Interviewer: The target is a FrmR family DNA-binding transcriptional regulator from Pseudomonas lini.

Its sequence is: MLAKNDDAGQPDLLTPAISVTMHYIGVGGIRMSHIHEHKEDLLNRVRRIAGQVQAVERALESDAECAKTLHLVAAIRGAVNGLMDQFIDAHAREHVARPGLSDEARAEGVEDLLQAIRRYSK

The starting minibinder is: SGATIVRAFRNLARILKEMADGAESEEEAERLRENNRRILRKAFRVLSKELDEEERRKLYRIYKEAQ

Folding the sequences together gives this model.
Amino acid sequence: MLAKNDDAGQPDLLTPAISVTMHYIGVGGIRMSHIHEHKEDLLNRVRRIAGQVQAVERALESDAECAKTLHLVAAIRGAVNGLMDQFIDAHAREHVARPGLSDEARAEGVEDLLQAIRRYSK
Amino acid sequence: SGATIVRAFRNLARILKEMADGAESEEEAERLRENNRRILRKAFRVLSKELDEEERRKLYRIYKEAQ
């Protein structure tokens, strides 16, 4: 049972949600801690991709030429690849290359990174 | 795709080199370079299995240049 004592931000109630949130982000094998440093830039990239998807929807609704629609889809693929490259780069910097990591932490980071790259490439 | 793997490996090698070059002492830099060689060797072995022959040749060139 939780009590309303001296809990200024209810951080205890958020701890499980934070853990679940990291799981839901779903970048398996990639640590999400470094992504907070670039959150606004990542969100802007995601919003740009969303606009590109909407452009494809409009092109299909207007019976646009197949070649035009294909060019739009190709641009989306490139943007998503760029976003994934940023996640992989952030993981490599924080969990593989960072000076001061223990040998065990670095090995784990390498395994996570390689697993992510293999999944990303499929 | 193999291009995705090759690009990720190239970026990993670049990041590892940047960290070693930024070390505060030559002793730390050399320790990091030794670690980097081990990391890249493992990554090359794991990732090359996902590639066709042309892509594997590209990965190997990057690997050798990073040694």
């Amino acid at each position: 049972m939780l009590a309303k004592n001296d809990d200024a931000g209810q951080p205890d109630l958020l701890t499980p949600a934070i853990s679940v949130t990291m799981h839901y982000i779903g970048v398996g094998g990639i640590r999400m801690s470094h992504i907070h440093e670039h959150k606004e830039d990542l969100l802007n990239r995601v919003r740009r991709i969303a606009g590109q998807v909407q452009a494809v929807e409009r092109a299909l609704e207007s019976d646009a030429e197949c070649a035009k629609t294909l060019h739009l889809v190709a641009a989306i693929r490139g943007a998503v690849n760029g976003l994934m490259d940023q996640f992989i780069d952030a993981h490599a910097r924080e969990h593989v290359a960072r000076p001061g990591l223990s040998d065990e932490a670095r090995a784990e980071g390498v395994e996570d990174l390689l697993q992510a790259i293999r999944r990303y490439s499929k | 795709s193999g291009a995705t793997i090759v690009r990720a490996f190239r970026n990993l090698a670049r990041i590892l080199k940047e960290m070693a070059d930024g070390a505060e002492s030559e002793e730390e830099a050399e320790r990091l370079r030794e670690n980097n060689r081990r990391i890249l060797r493992k990554a090359f072995r794991v990732l090359s299995k996902e590639l066709d022959e042309e892509e594997r040749r590209k990965l190997y060139r990057i690997y050798k240049e990073a040694q």

Designer: All structures and binding effects here are model predictions, so experiments might show something different.

Interviewer: What does Ile5Leu/Leu47Ile do to the binder?

Designer: The pair is predicted to diminish binding. Leu5 keeps Ile5's contact with target Ser121 and adds Ile117, and binder Val46 gains target Arg118. But where Leu47 rests against target Leu114 and Ile117, Ile47 only grazes Ile117. Branching closer to the backbone may fit poorly there, though either substitution could be responsible. The starting design remains the current lead.

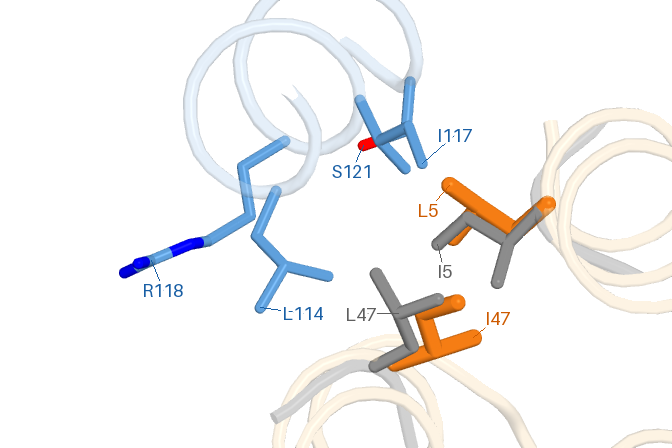
Ile5Leu/Leu47Ile is shown with old side chains in gray, new ones in orange, and target Leu114, Ile117, Arg118 and Ser121 in blue. Here and below, any dashes link polar atoms that lie close in one sampled model; a bond that most other predictions lack is treated as absent in the text.

Interviewer: What about Arg7Ala, in the first helix?

Designer: It is predicted to be strongly deleterious. Arg7 lies against target Asp85, forms a salt bridge with it and hydrogen-bonds to target Tyr120. The mutant cannot be placed reliably on the target, plausibly because alanine has neither the reach nor the charge for those interactions.

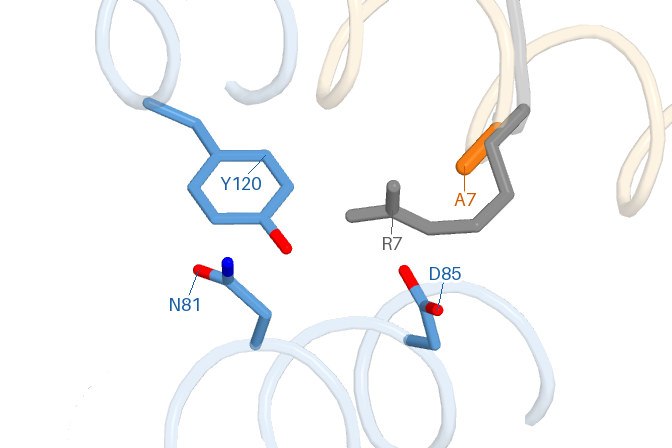
Arg7Ala is shown with target Asn81, Asp85 and Tyr120.

Interviewer: And Arg14Pro/Glu50Trp?

Designer: This mutant is predicted to bind more weakly. Arg14's salt bridge to target Asp89 disappears, and proline, which tends to disrupt helices, makes no lasting contact. In the second helix, Trp50 leans on target Arg118 but cannot replace Glu50's salt bridge to it. Binder Lys42 also loses target Leu114, and a new bridge from binder Arg31 to target Asp103 apparently fails to compensate.

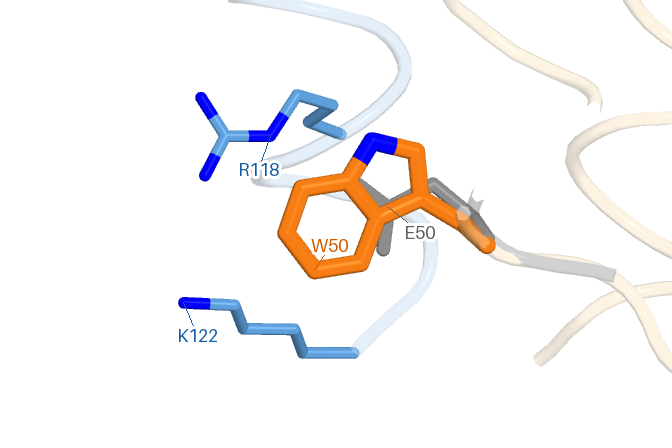
Glu50Trp is shown with target Arg118 and Lys122.

Interviewer: How does Lys42Met fare, in the second helix?

Designer: It is predicted to diminish binding. Lys42 pairs with target Glu111 while touching target Leu114. Methionine offers a long nonpolar chain without the charge, so the missing salt bridge is a likely cause, although the mutant's position is too uncertain to describe its contacts.

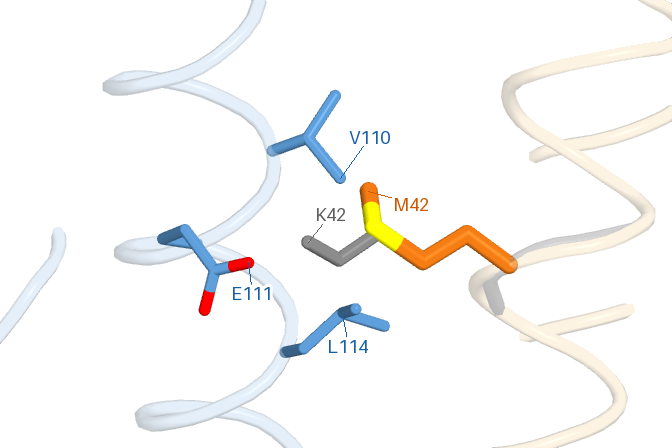
Lys42Met is laid onto the earlier design's pose, with target Val110, Glu111 and Leu114.

Interviewer: What happens with Leu47Met?

Designer: The mutant is predicted to bind far more weakly, and no dependable bound arrangement emerges. Leu47 sits on the hydrophobic patch formed by target Leu114 and Ile117. Methionine is also hydrophobic, but unbranched and more flexible, which suggests that shape matters here.

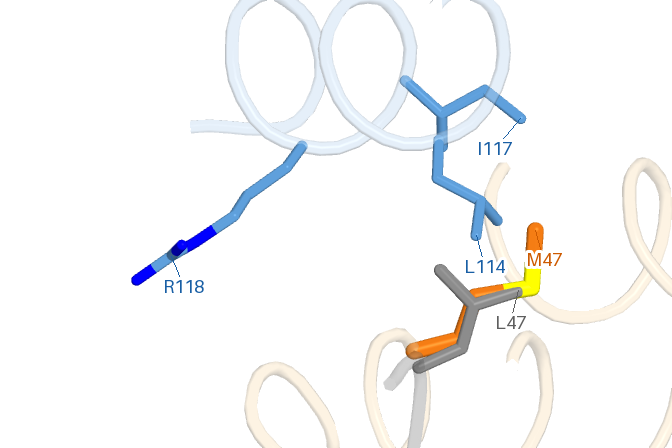
Leu47Met is shown with target Leu114, Ile117 and Arg118.

Interviewer: What about Met19Gln, in the first helix?

Designer: That is predicted to boost binding. Met19 rests against target Arg93 and Ala97. Gln19 gives up Arg93, stays against Ala97 and hydrogen-bonds to its backbone, while binder Asn11 gains contact with target Asp89. An amide of similar length probably suits this spot because it can satisfy a polar backbone group. This mutant becomes the current lead.

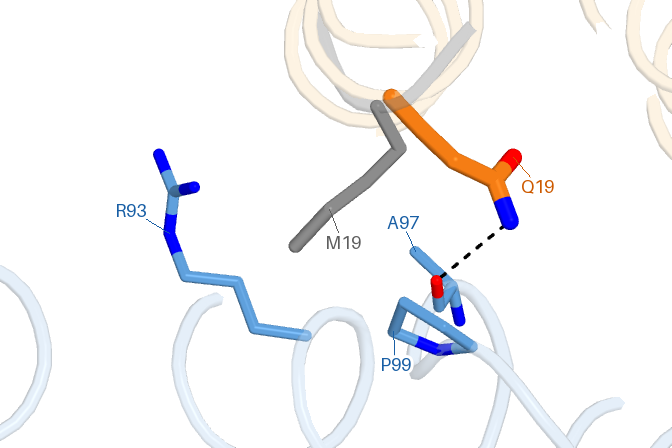
Met19Gln is shown with target Arg93, Ala97 and Pro99.

Interviewer: On that background, what does Ile5Arg/Ala43Asn do?

Designer: Together they are predicted to be strongly deleterious. Arg5 hydrogen-bonds to target Ser121, which Ile5 rests against, but brings positive charge near target Arg118, and binder Glu50 loses its bridge to that arginine. Asn43 presses a polar side chain onto target Leu114, which alanine only brushes. Either cost might outweigh the new contacts from binder Ala8, Gln19 and Arg31 to target Ile88, Arg106 and Asp103, respectively.

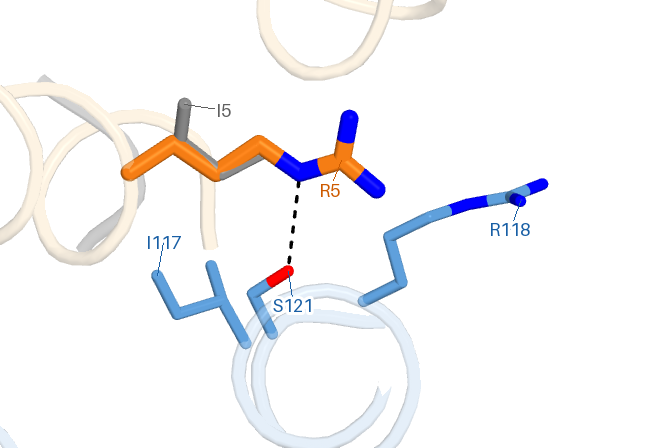
Ile5Arg is shown with target Ile117, Arg118 and Ser121.

Interviewer: And Arg7Lys?

Designer: It is predicted to diminish binding sharply. Lysine keeps the salt bridge to target Asp85 but loses arginine's close packing against it, and binder Asn11 leaves target Asp89. Charge alone seems insufficient, and arginine's broad, flat guanidinium group may supply the fit.

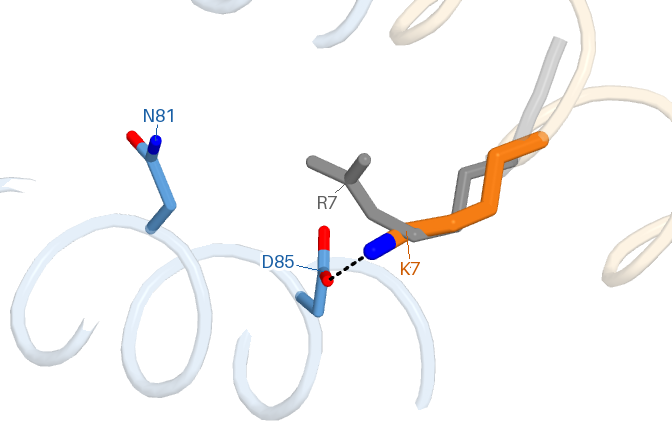
Arg7Lys is shown with target Asn81 and Asp85.

Interviewer: How about Ile15Val, further along that helix?

Designer: This mutant is predicted to bind more weakly. Ile15 lies against target Asp89 and Arg93, whereas valine touches Ala92 and Arg93. Binder Asn11 loses Asp89 too, so the shorter side chain may leave that part of the target helix less well covered.

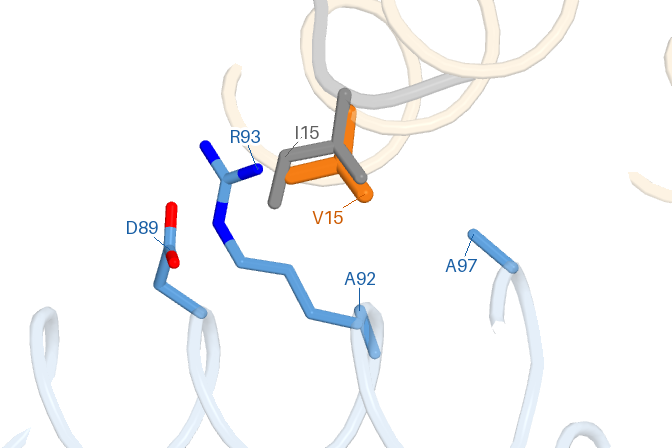
Ile15Val is shown with target Asp89, Ala92, Arg93 and Ala97.

Interviewer: What comes of Ile5Arg/Leu47His?

Designer: The combination is predicted to diminish binding greatly. Arg5 only skims target Ile117, Arg118 and Ser121. His47 retains leucine's contacts with target Leu114 and Ile117, but its polar ring probably suits them less. Binder Asn11 and Leu12 lose target Asp89 and Leu113, respectively. Binder Gln19 and Asn35 gain hydrogen bonds to target Arg106, and binder Arg31 pairs with target Asp103, apparently without making up the loss.

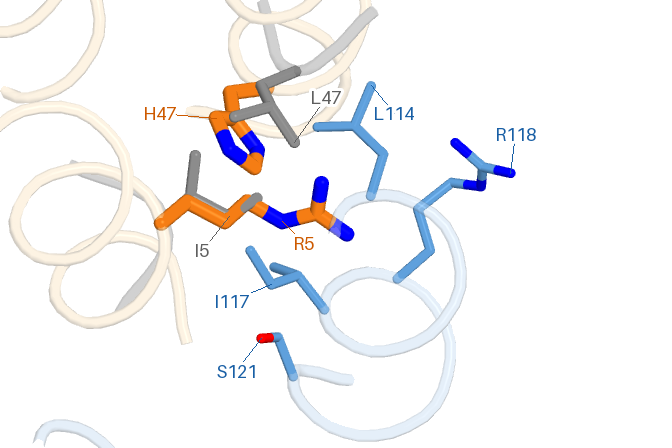
Ile5Arg/Leu47His is shown with target Leu114, Ile117, Arg118 and Ser121.

Interviewer: And Lys42Ile?

Designer: It is predicted to be highly deleterious, with no trustworthy placement on the target. Isoleucine cannot reproduce lysine's salt bridge to target Glu111. As with methionine, hydrophobicity beside target Leu114 seems a poor exchange for the charge.

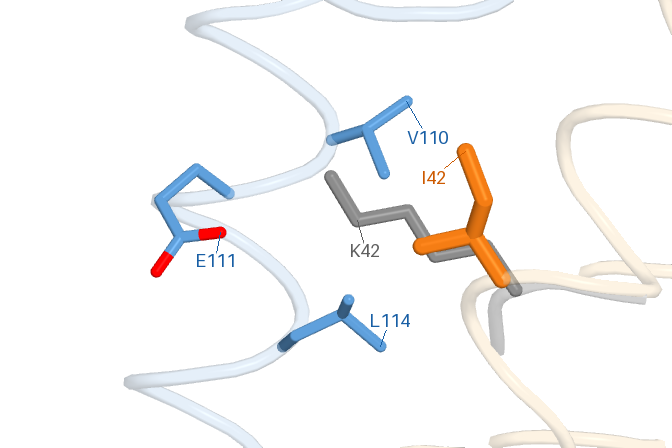
Lys42Ile is shown with target Val110, Glu111 and Leu114.

Interviewer: What does Ile5Leu do alone in the current lead?

Designer: The mutant is predicted to bind much more weakly. Leucine keeps the contact with target Ser121 and adds Ile117, so the contacts do not explain the drop. It does caution against blaming the earlier Ile5Leu/Leu47Ile result entirely on position 47.

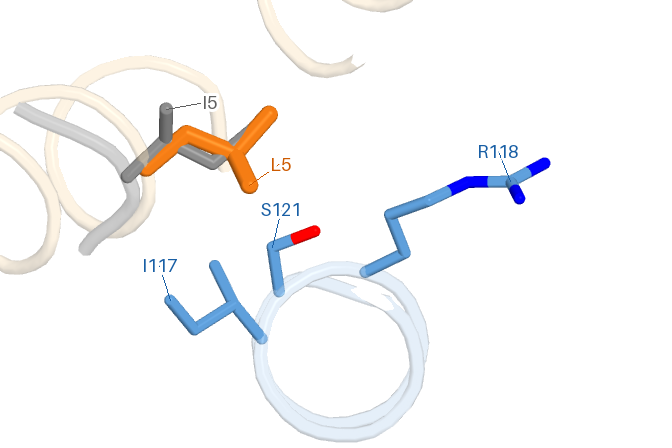
Ile5Leu is shown with target Ile117, Arg118 and Ser121.

Interviewer: How does Arg7Phe/Glu18Leu turn out?

Designer: These substitutions are predicted to diminish binding severely. In the current lead, Arg7 pairs with target Asp85 and Glu18 with target Arg93. Nonpolar replacements can form neither salt bridge, which may be why the mutant has no well-defined docking position. Glu18Leu's share cannot be separated out.

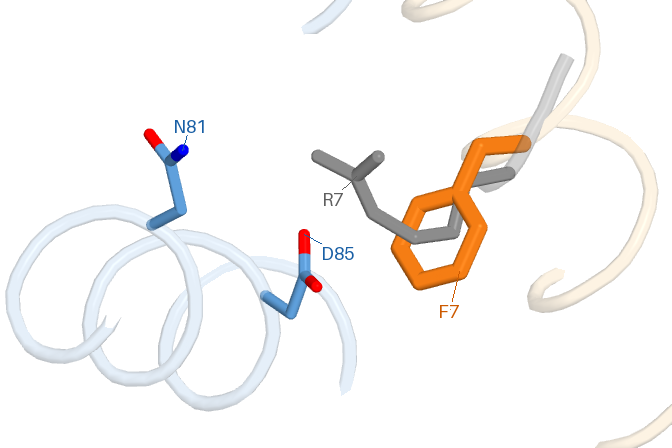
Arg7Phe is shown with target Asn81 and Asp85.

Interviewer: What about Arg7His/Leu47Trp?

Designer: That pair is predicted to be strongly deleterious. His7 touches and hydrogen-bonds to target Asp85, but the salt bridge is gone, as is binder Asn11's contact with target Asp89. Trp47 keeps target Leu114 and Ile117 and adds a hydrogen bond to Leu114's backbone. Losing arginine would fit the other results at position 7, though tryptophan's bulk may contribute.

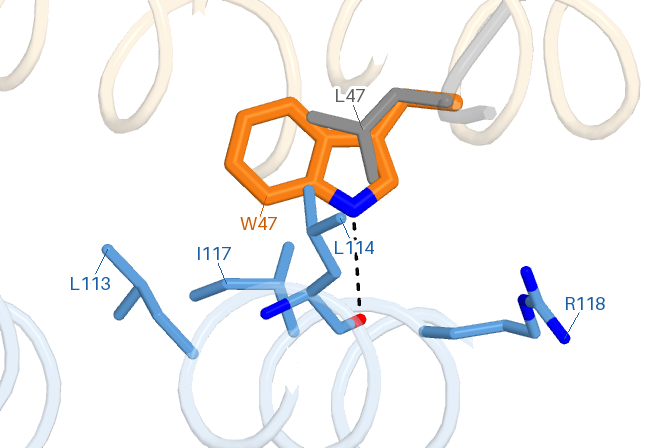
Leu47Trp is shown with target Leu113, Leu114, Ile117 and Arg118.

Interviewer: And Lys42Asn?

Designer: This mutant is predicted to bind far more weakly. Short, neutral asparagine loses the bridge to target Glu111 and hardly reaches target Leu114. Polarity evidently does not stand in for lysine's length and charge.

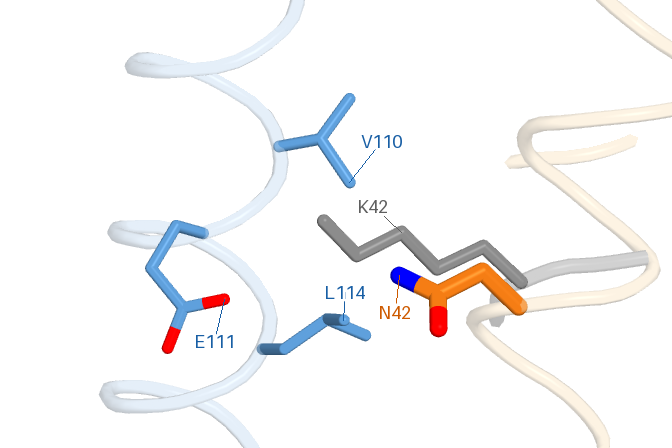
Lys42Asn is shown with target Val110, Glu111 and Leu114.

Interviewer: What happens with Ala8Leu/Leu12Phe, in the first helix?

Designer: The pair is predicted to be beneficial. Ala8 contacts only target Ile117, while Leu8 also reaches Asp85 and Ile88. Phe12 keeps Leu12's contact with target Leu113 and extends to Ala92 and Val96. Binder Asn11 loses target Asp89, but the larger side chains, one helical turn apart, probably fill a mostly hydrophobic surface better. Neither can be credited alone, and both join the current lead.

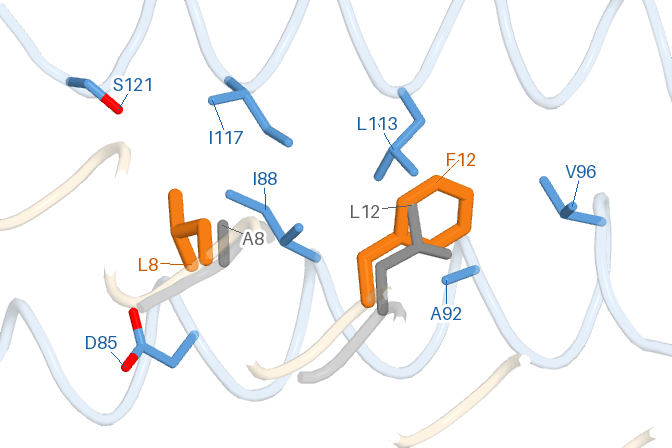
Ala8Leu/Leu12Phe is shown with target Asp85, Ile88, Ala92, Val96, Leu113, Ile117 and Ser121.

Interviewer: Which design is best overall?

Designer: The one carrying Ala8Leu/Leu12Phe/Met19Gln. It is predicted to bind much more tightly than the starting design, with a confidently modelled interface.

Its sequence is: SGATIVRLFRNFARILKEQADGAESEEEAERLRENNRRILRKAFRVLSKELDEEERRKLYRIYKEAQ

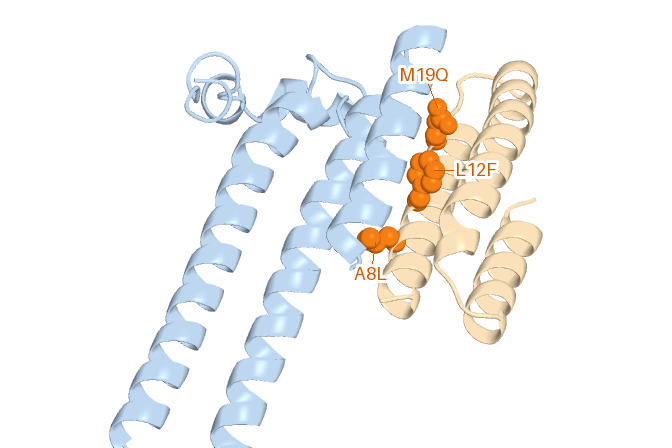
The final complex shows the target in pale blue and the binder in pale orange, with the Ala8Leu/Leu12Phe/Met19Gln side chains as orange spheres.

Interviewer: So what does this target want from a binder?

Designer: The predictions favor a well-filled hydrophobic center. Binder Leu8 and Phe12 together cover target Ile88, Ala92, Val96, Leu113 and Ile117, while binder Ile39, Val46 and Leu47 cover target Val110, Leu114 and Ile117. Isoleucine is preferred at binder positions 5 and 15, and glutamine at 19, where it reaches the backbone of target Ala97.

Around that center, they favor complementary charges, most clearly binder Arg7 for target Asp85 and binder Lys42 for target Glu111. Binder Arg14, Glu18 and Glu50 pair with target Asp89, Arg93 and Arg118, though their importance is inferred only from double mutants. The predictions argue against removing these charges, placing arginine at position 5 near target Arg118, or assuming that similar side chains are interchangeable at positions 5, 7, 15 and 47.